# Fitting a nanobody to a Paenibacillus NlpC family hydrolase

The starting design is a nanobody that sits against its target, a cell wall-associated NlpC family hydrolase from Paenibacillus, mainly through CDR1 and CDR2.

Target sequence: MNQVLGTPYLWGGTTKAGFDCSGFILYVLKKFNVDDLPRTSQSQAKVGTPVAKENLRSGDLVFFNTFGNGISHAGIYLGDDQFAHSSSSKGVSISKLSERYYKDRYVTARRVVDKESYLSMVN

Starting nanobody: QVQLVESGGGLVQAEGSLRLSCLVSGDLYGDYRLGWYRQAPGKQREFVARIFIVGITEYADSVRGRFTISKDNSKKTLYLQMGSLQPEDTAVYYCRLSAGRSYWGQGTQVTVSS

Computed backbone of the complex, before any changes:
């Protein structure tokens, strides 16, 4: 059972006791053979292959500039304009990329789940 | 073509448990979500639970903590484990697959008696 929604934000957290934004990504993607991601969102934004917003698929990482000084937040795309993330205000929650706050702060996306692993999520 | 067939509905006493199944047939490609919705007589169809292909789950507030959604990819089956059932849970339960468009099952009746 993968019930993580509502888990509180915890700086440095990587477990169900609490997650920060990049720690949540590590936790979710571990099950898909992605075990070599960097610890910070800024570093995570530099790995894998870049993905245009119109080509996003579930499991792709999305990155935001929430403070005005570079990458400061990250989430996992779920399909249908939605992404999951751990934020300091809400903990683990689902938001839409088209919501004004995230739309205005969107920077880039990265694909780190290979095709084989993606197909096993679908199948 | 995607087809959805629900089963497992029936009559159950209050505080009882029931597990619904939804067999998903057809070719699945790309991002989809699987979920359960329900409709009581005279009411609008409402969201119950959904699961994303990455495994993250979401629940309506009215069922959180009592219902559990899961899927078994090897059996092509979506489940809804319903516990602590109350008469207010009485409804036709529908399986839904969303992938650009929605596919719906025919529904299975759940009746919770007091």

Numbering is sequential along each chain, not by an antibody scheme. In CDR1, D31 hydrogen-bonds to target S58 and Y118, Y32 rests on target V122, and R33 forms a salt bridge with target D80. In CDR2, F52 lies against target L78 and I94, while I56 and E58 meet target L5. Framework residues K71 and N73 reach the target's C-terminal end.

Every structure and outcome here is computed, and none comes from a binding measurement. Each mutant is made from, and compared with, the best design so far, called the parent.

## 1. What does I53->W + G55->Q + E58->F do?

Predicted affinity falls sharply. In the parent, I53 nestles against target S58, Y118 and M121, E58 touches target L5, and G55 has no steady partner. The mutant cannot be placed reliably. Tryptophan may be too large for the isoleucine's space, but any of the substitutions could be responsible.

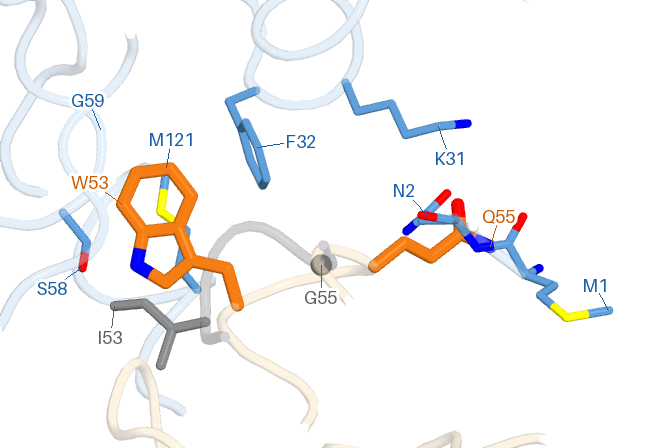
Binder I53->W and G55->Q are laid onto the parent's pose near target F32, S58 and M121, with old side chains gray, new ones orange and target residues blue. The close-ups each come from a single predicted structure, whose polar contacts are dashed; some don't hold up in repeat predictions, and the text doesn't count them.

## 2. How does F52->D + T57->F + Y59->F fare?

It ranks worse, and its pose is uncertain. The parent's F52 covers target L78 and I94, while T57 and Y59 both engage target Q3. Aspartate would put a charge against a nonpolar patch, a plausible cost that this combination cannot isolate.

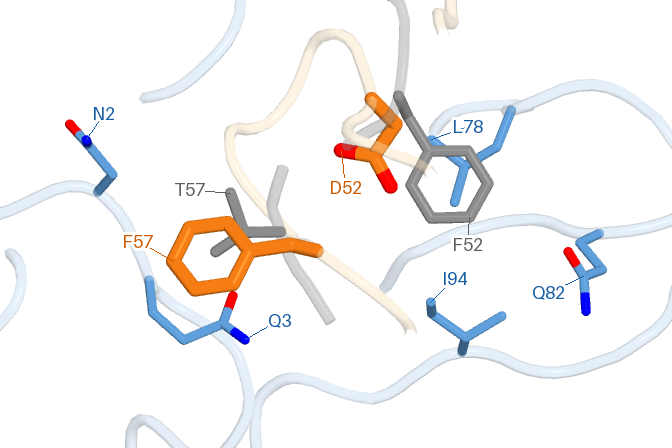
Binder T57->F and F52->D appear with target Q3, L78 and I94.

## 3. What happens with F52->L?

This substitution is predicted to be very harmful, and no dependable pose emerges. Leucine is still hydrophobic, so target L78 and I94 probably need the broad, flat shape of the phenylalanine ring as well as its nonpolar character.

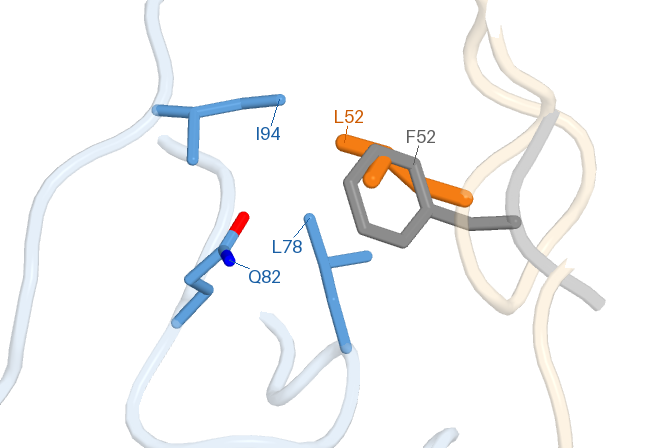
Binder F52->L is laid onto the parent's pose beside target L78, Q82 and I94.

## 4. Does T57->N make a difference?

The mutant ranks about level with the parent. The threonine's hydrogen bond to target Q3 gives way to a glancing contact with target L5, and binder I53 loses touch with target M121. Neither lost contact appears essential.

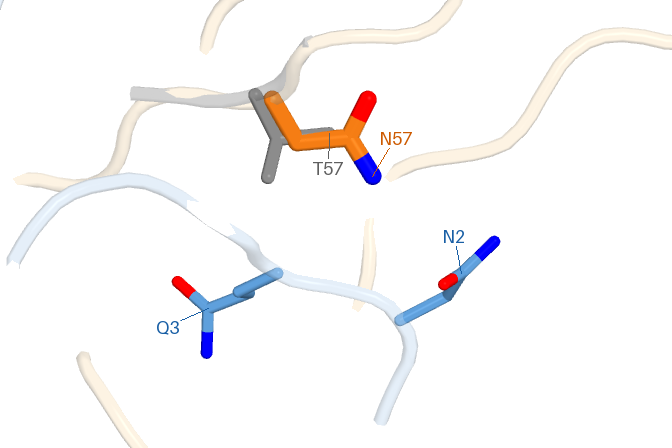
Binder T57->N is shown near target N2 and Q3.

## 5. What follows from D31->S + R33->Y + G55->Y?

Predicted affinity is essentially unchanged. S31 gives up the aspartate's packing but still hydrogen-bonds to target S58 and Y118. Y33 replaces the salt bridge to target D80 with a hydrogen bond. Y55 reaches target F32, while binder V54 leaves target S58. Gains may offset losses, or each may matter little.

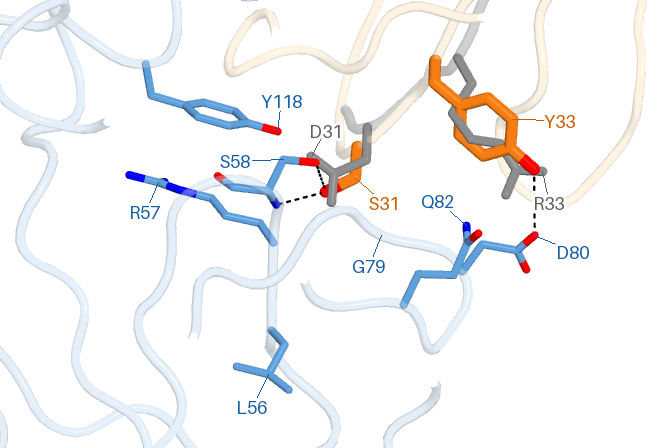
Binder D31->S and R33->Y are drawn with target S58, D80 and Y118.

## 6. Where does Y29->F + R33->P + F52->Y rank?

It scores below the parent and has no well-defined pose. The parent's Y29 only grazes target V122, making the other substitutions likelier causes. Proline cannot form the salt bridge to target D80 and restricts the backbone, while tyrosine would bring a hydroxyl toward nonpolar target L78 and I94.

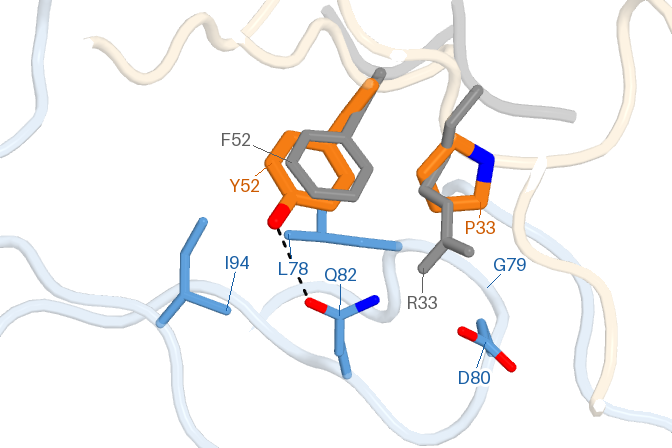
Binder F52->Y and R33->P appear beside target L78, D80 and I94.

## 7. What is the effect of D31->F?

Predicted affinity decreases greatly, and the mutant's placement is unreliable. Aspartate fits against target R57, S58 and G79 and hydrogen-bonds to target S58 and Y118. A phenyl ring cannot make those bonds and probably crowds the site.

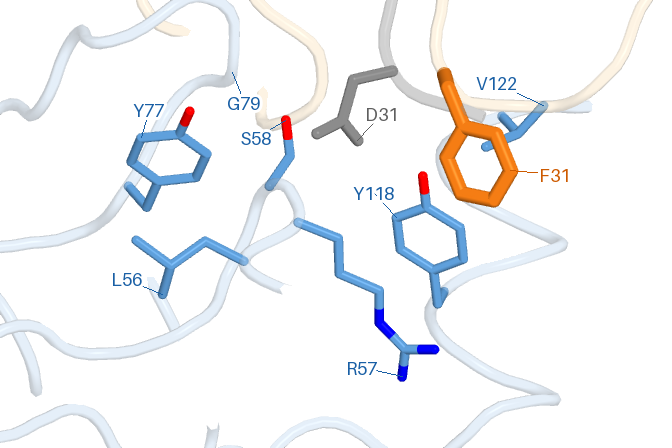
Binder D31->F is overlaid on the parent's pose among target R57, S58, G79 and Y118.

## 8. How does Y29->R + I56->V + E58->D compare?

The combination is predicted to be harmless, with no real gain. R29 skims target V122 as tyrosine does, and D58 keeps the contact with target L5. Binder position 56 switches from target L5 to L78, and binder V54 picks up target M121. The interface seems to absorb these small shifts.

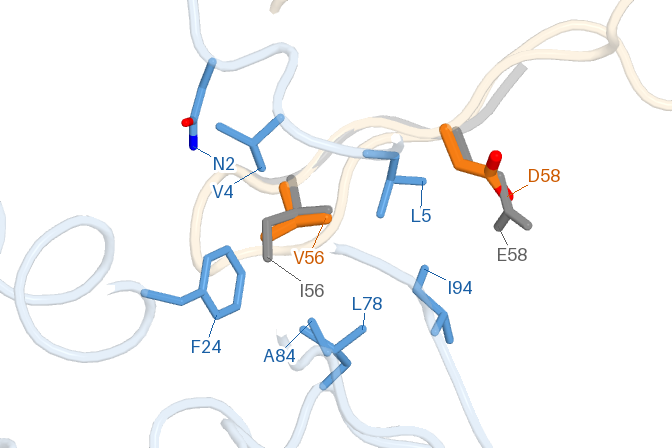
Binder I56->V and E58->D are shown with target V4, L5, L78 and I94.

## 9. What does S98->W do?

Predicted affinity rises, and this mutant becomes the parent. Serine at this CDR3 position has no steady target contact, whereas tryptophan lies against target D80 and hydrogen-bonds to it. Its long reach and ring NH likely suit the acidic side chain, outweighing the contact lost between binder D31 and target G79.

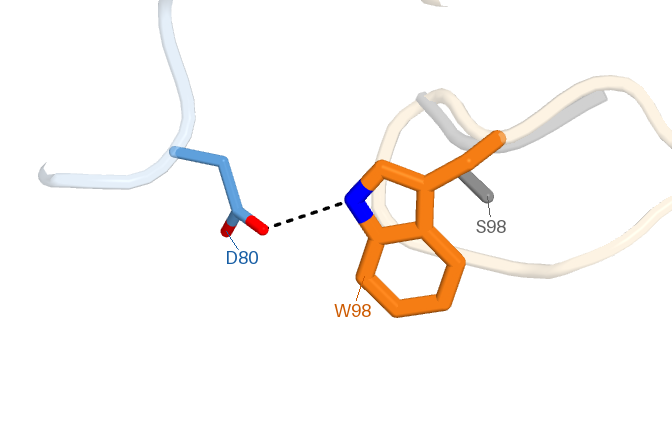
Binder S98->W is drawn beside target D80.

## 10. What comes of G30->Y + R33->T + E58->D?

The mutant scores far above the parent, and all three substitutions carry forward. Their own contacts do not explain why: Y30 only brushes target Y118 and V122, T33 loses the salt bridge to target D80, and D58 stays on target L5.

Elsewhere, binder R50 gains a hydrogen bond to target Q82, the backbone of binder L28 gains one to target N123, and binder I53 meets target V122. The loops may settle more favorably, but no single substitution can take the credit.

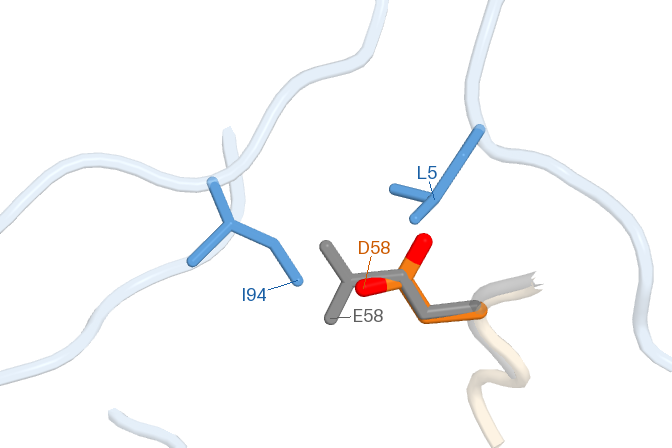
Binder E58->D appears with target L5 and I94.

## 11. How does D31->I fare?

It ranks far worse, with no trustworthy pose. Isoleucine is branched and nonpolar, so it cannot reproduce the aspartate's side-chain hydrogen bonds to target S58 and Y118. As with phenylalanine, the lost polarity is a likely cause.

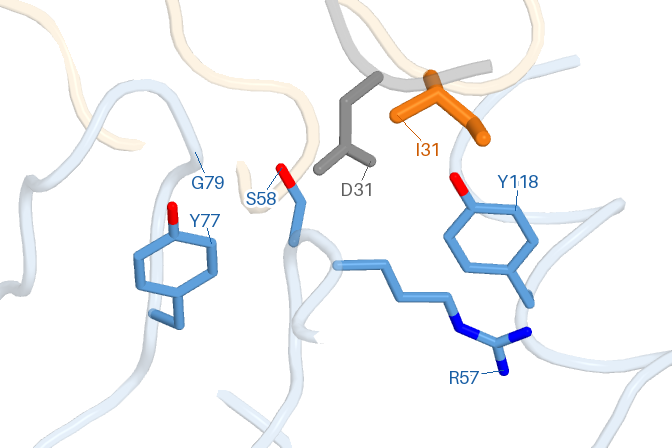
Binder D31->I is shown among target R57, S58 and Y118.

## 12. What happens with I56->M?

Predicted affinity falls steeply. Methionine keeps the isoleucine's contacts with target V4 and L5 and extends to target A84 and I94, while binder V54 gains target F32. However, the hydrogen bond from binder R50 to target Q82 disappears. The longer chain may disturb its neighbors, though the contacts hardly explain so large a drop.

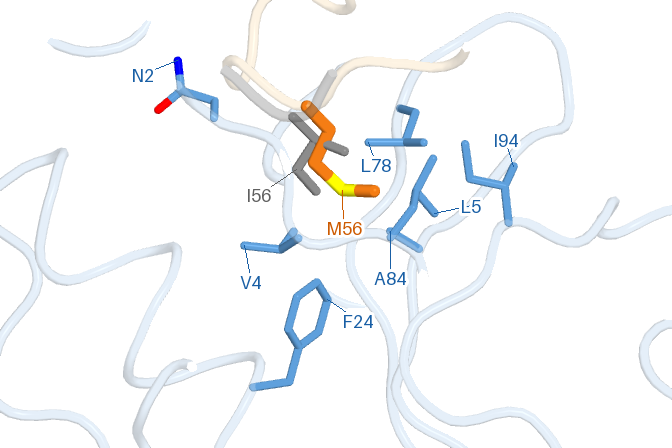
Binder I56->M is drawn with target V4, L5, A84 and I94.

## 13. Where does D31->W rank?

It scores far below the parent, and its position on the target is unresolved. The compact aspartate tucks against target R57 and S58, where tryptophan probably has neither the room nor the hydrogen-bond acceptors to replace it.

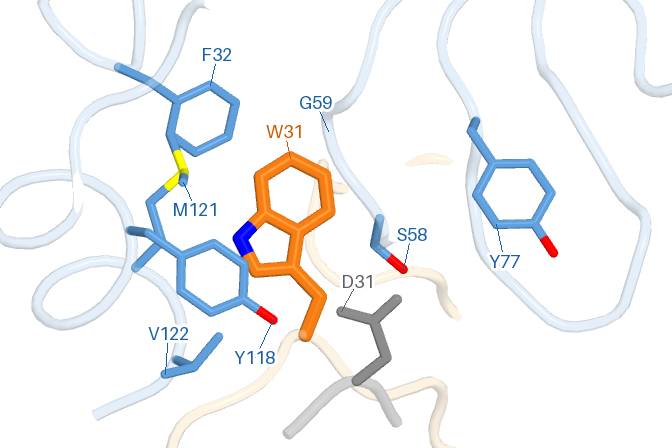
Binder D31->W appears near target S58, Y77 and Y118.

## 14. Does Y29->K make a difference?

Predicted affinity holds about steady. Like tyrosine, lysine makes only marginal contact with target Y118, L119 and V122. Binder L28 loses its hydrogen bond to target N123 and binder I53 leaves target V122, suggesting that both contacts are dispensable. The parent keeps Y29.

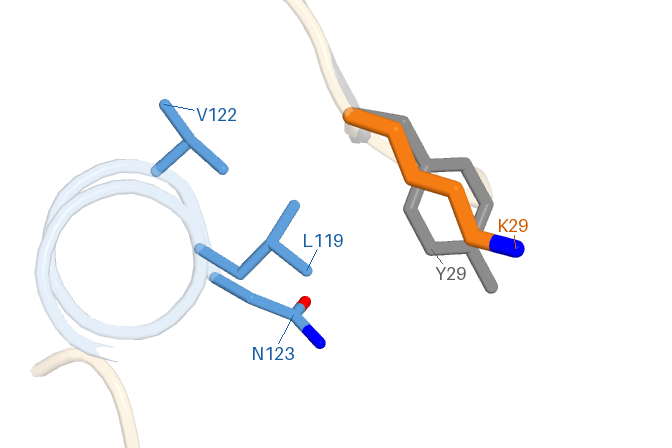
Binder Y29->K is shown with target L119, V122 and N123.

## 15. What is the effect of D58->R?

The charge reversal is predicted to be harmful. Arginine still rests on target L5, but binder R50 no longer hydrogen-bonds to target Q82. One possibility is that aspartate helps orient R50 in a way that a long, positive side chain cannot.

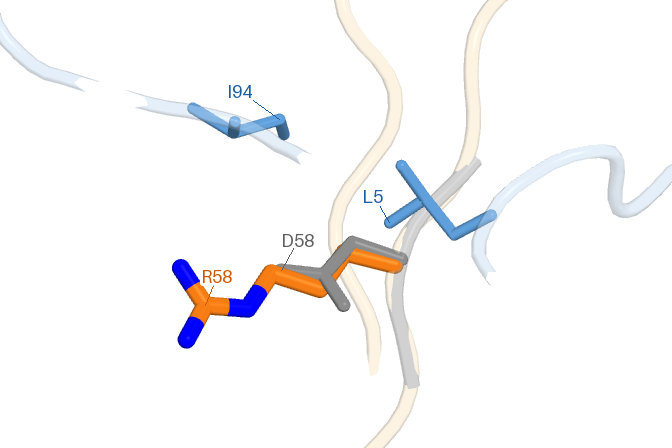
Binder D58->R is drawn beside target L5 and I94.

## 16. How does Y30->W + T57->Q + D58->Y compare?

It ranks worse. W30 remains peripheral and Y58 stays on target L5, while position 57 trades hydrogen bonds with the backbone of target N2 for bonding to that of target M1. Binder I56 gains target F24, but binder R50, I53 and W98 lose, respectively, the bond to target Q82 and the packing against target V122 and D80. The cost cannot be assigned to one substitution.

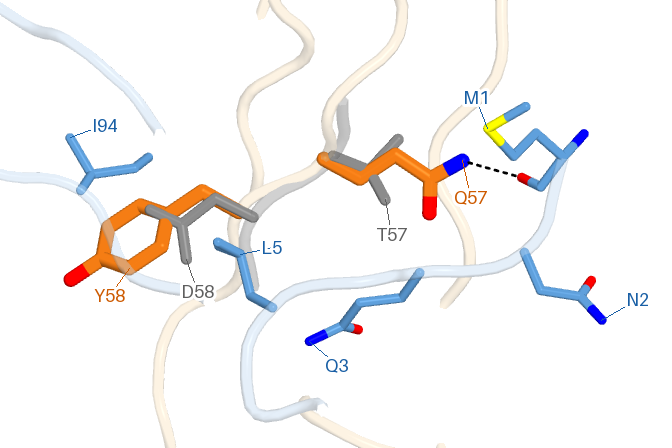
Binder T57->Q and D58->Y appear with target M1, N2 and L5.

## 17. What does Y30->P do?

Predicted affinity decreases. Proline makes firmer contact with target Y118 than tyrosine does, but the backbone of binder L28 loses its bond to target N123. Mutant 14 loses that bond without penalty, so proline's restriction of the CDR1 backbone may be the better explanation.

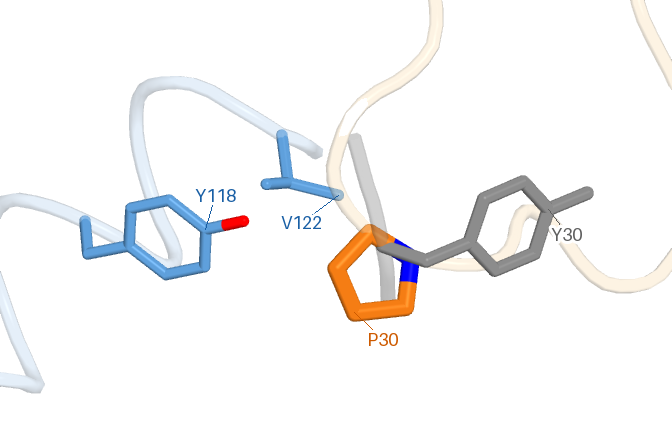
Binder Y30->P is shown near target Y118 and V122.

## 18. What follows from G100->R?

This substitution is predicted to be helpful and joins the parent. Neither glycine nor arginine at this CDR3 position touches the target steadily, so contacts leave the gain unexplained. A less flexible loop or a longer-range charge effect is possible.

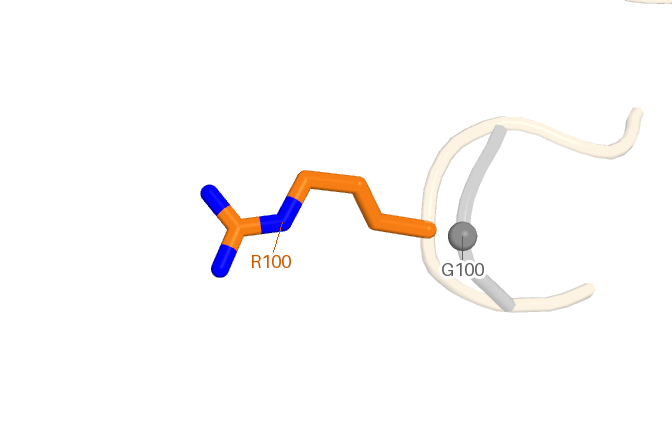
Binder G100->R is shown with no target residue close enough to draw.

## 19. How does W98->R fare?

It scores about the same as the parent, so W98 stays. Arginine forms a salt bridge with target D80 in place of the tryptophan's packing and hydrogen bond. Both side chains are long hydrogen-bond donors, which may be what this position needs.

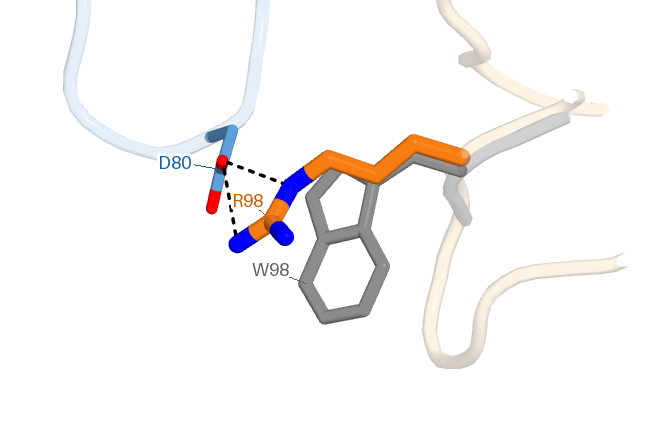
Binder W98->R is drawn beside target D80.

## The final design and what the target favors

The best design is mutant 18, which carries G30->Y + R33->T + E58->D + S98->W + G100->R. It ranks far better than the start, and its interface is predicted with confidence.

Final nanobody: QVQLVESGGGLVQAEGSLRLSCLVSGDLYYDYTLGWYRQAPGKQREFVARIFIVGITDYADSVRGRFTISKDNSKKTLYLQMGSLQPEDTAVYYCRLWARRSYWGQGTQVTVSS

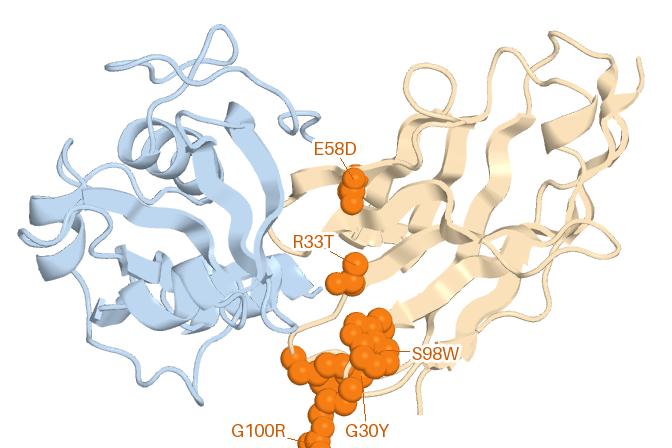
The whole final complex shows the target in pale blue and the binder in pale orange, with side chains that differ from the start as orange spheres.

The predictions favor an interface built around binder D31, F52 and I56. Position 31 wants a small polar side chain that hydrogen-bonds at target S58: aspartate fits, serine is tolerated in combination, and phenylalanine, isoleucine and tryptophan are strongly disfavored. Position 52 does best with phenylalanine over target L78 and I94. Position 56 suits isoleucine against target V4 and L5, and accepts valine in combination, but methionine fares badly despite touching more of the target.

Around this core, the predictions favor a long hydrogen-bond donor at binder position 98, tryptophan or arginine, facing target D80. They also favor Y30, T33 and D58 as a set, along with R100, while position 29 tolerates change. Proline at 30 and arginine at 58 are best avoided. The hydrogen bond from binder R50 to target Q82 looks worth preserving, since predicted affinity falls in every mutant that is seen to lose it.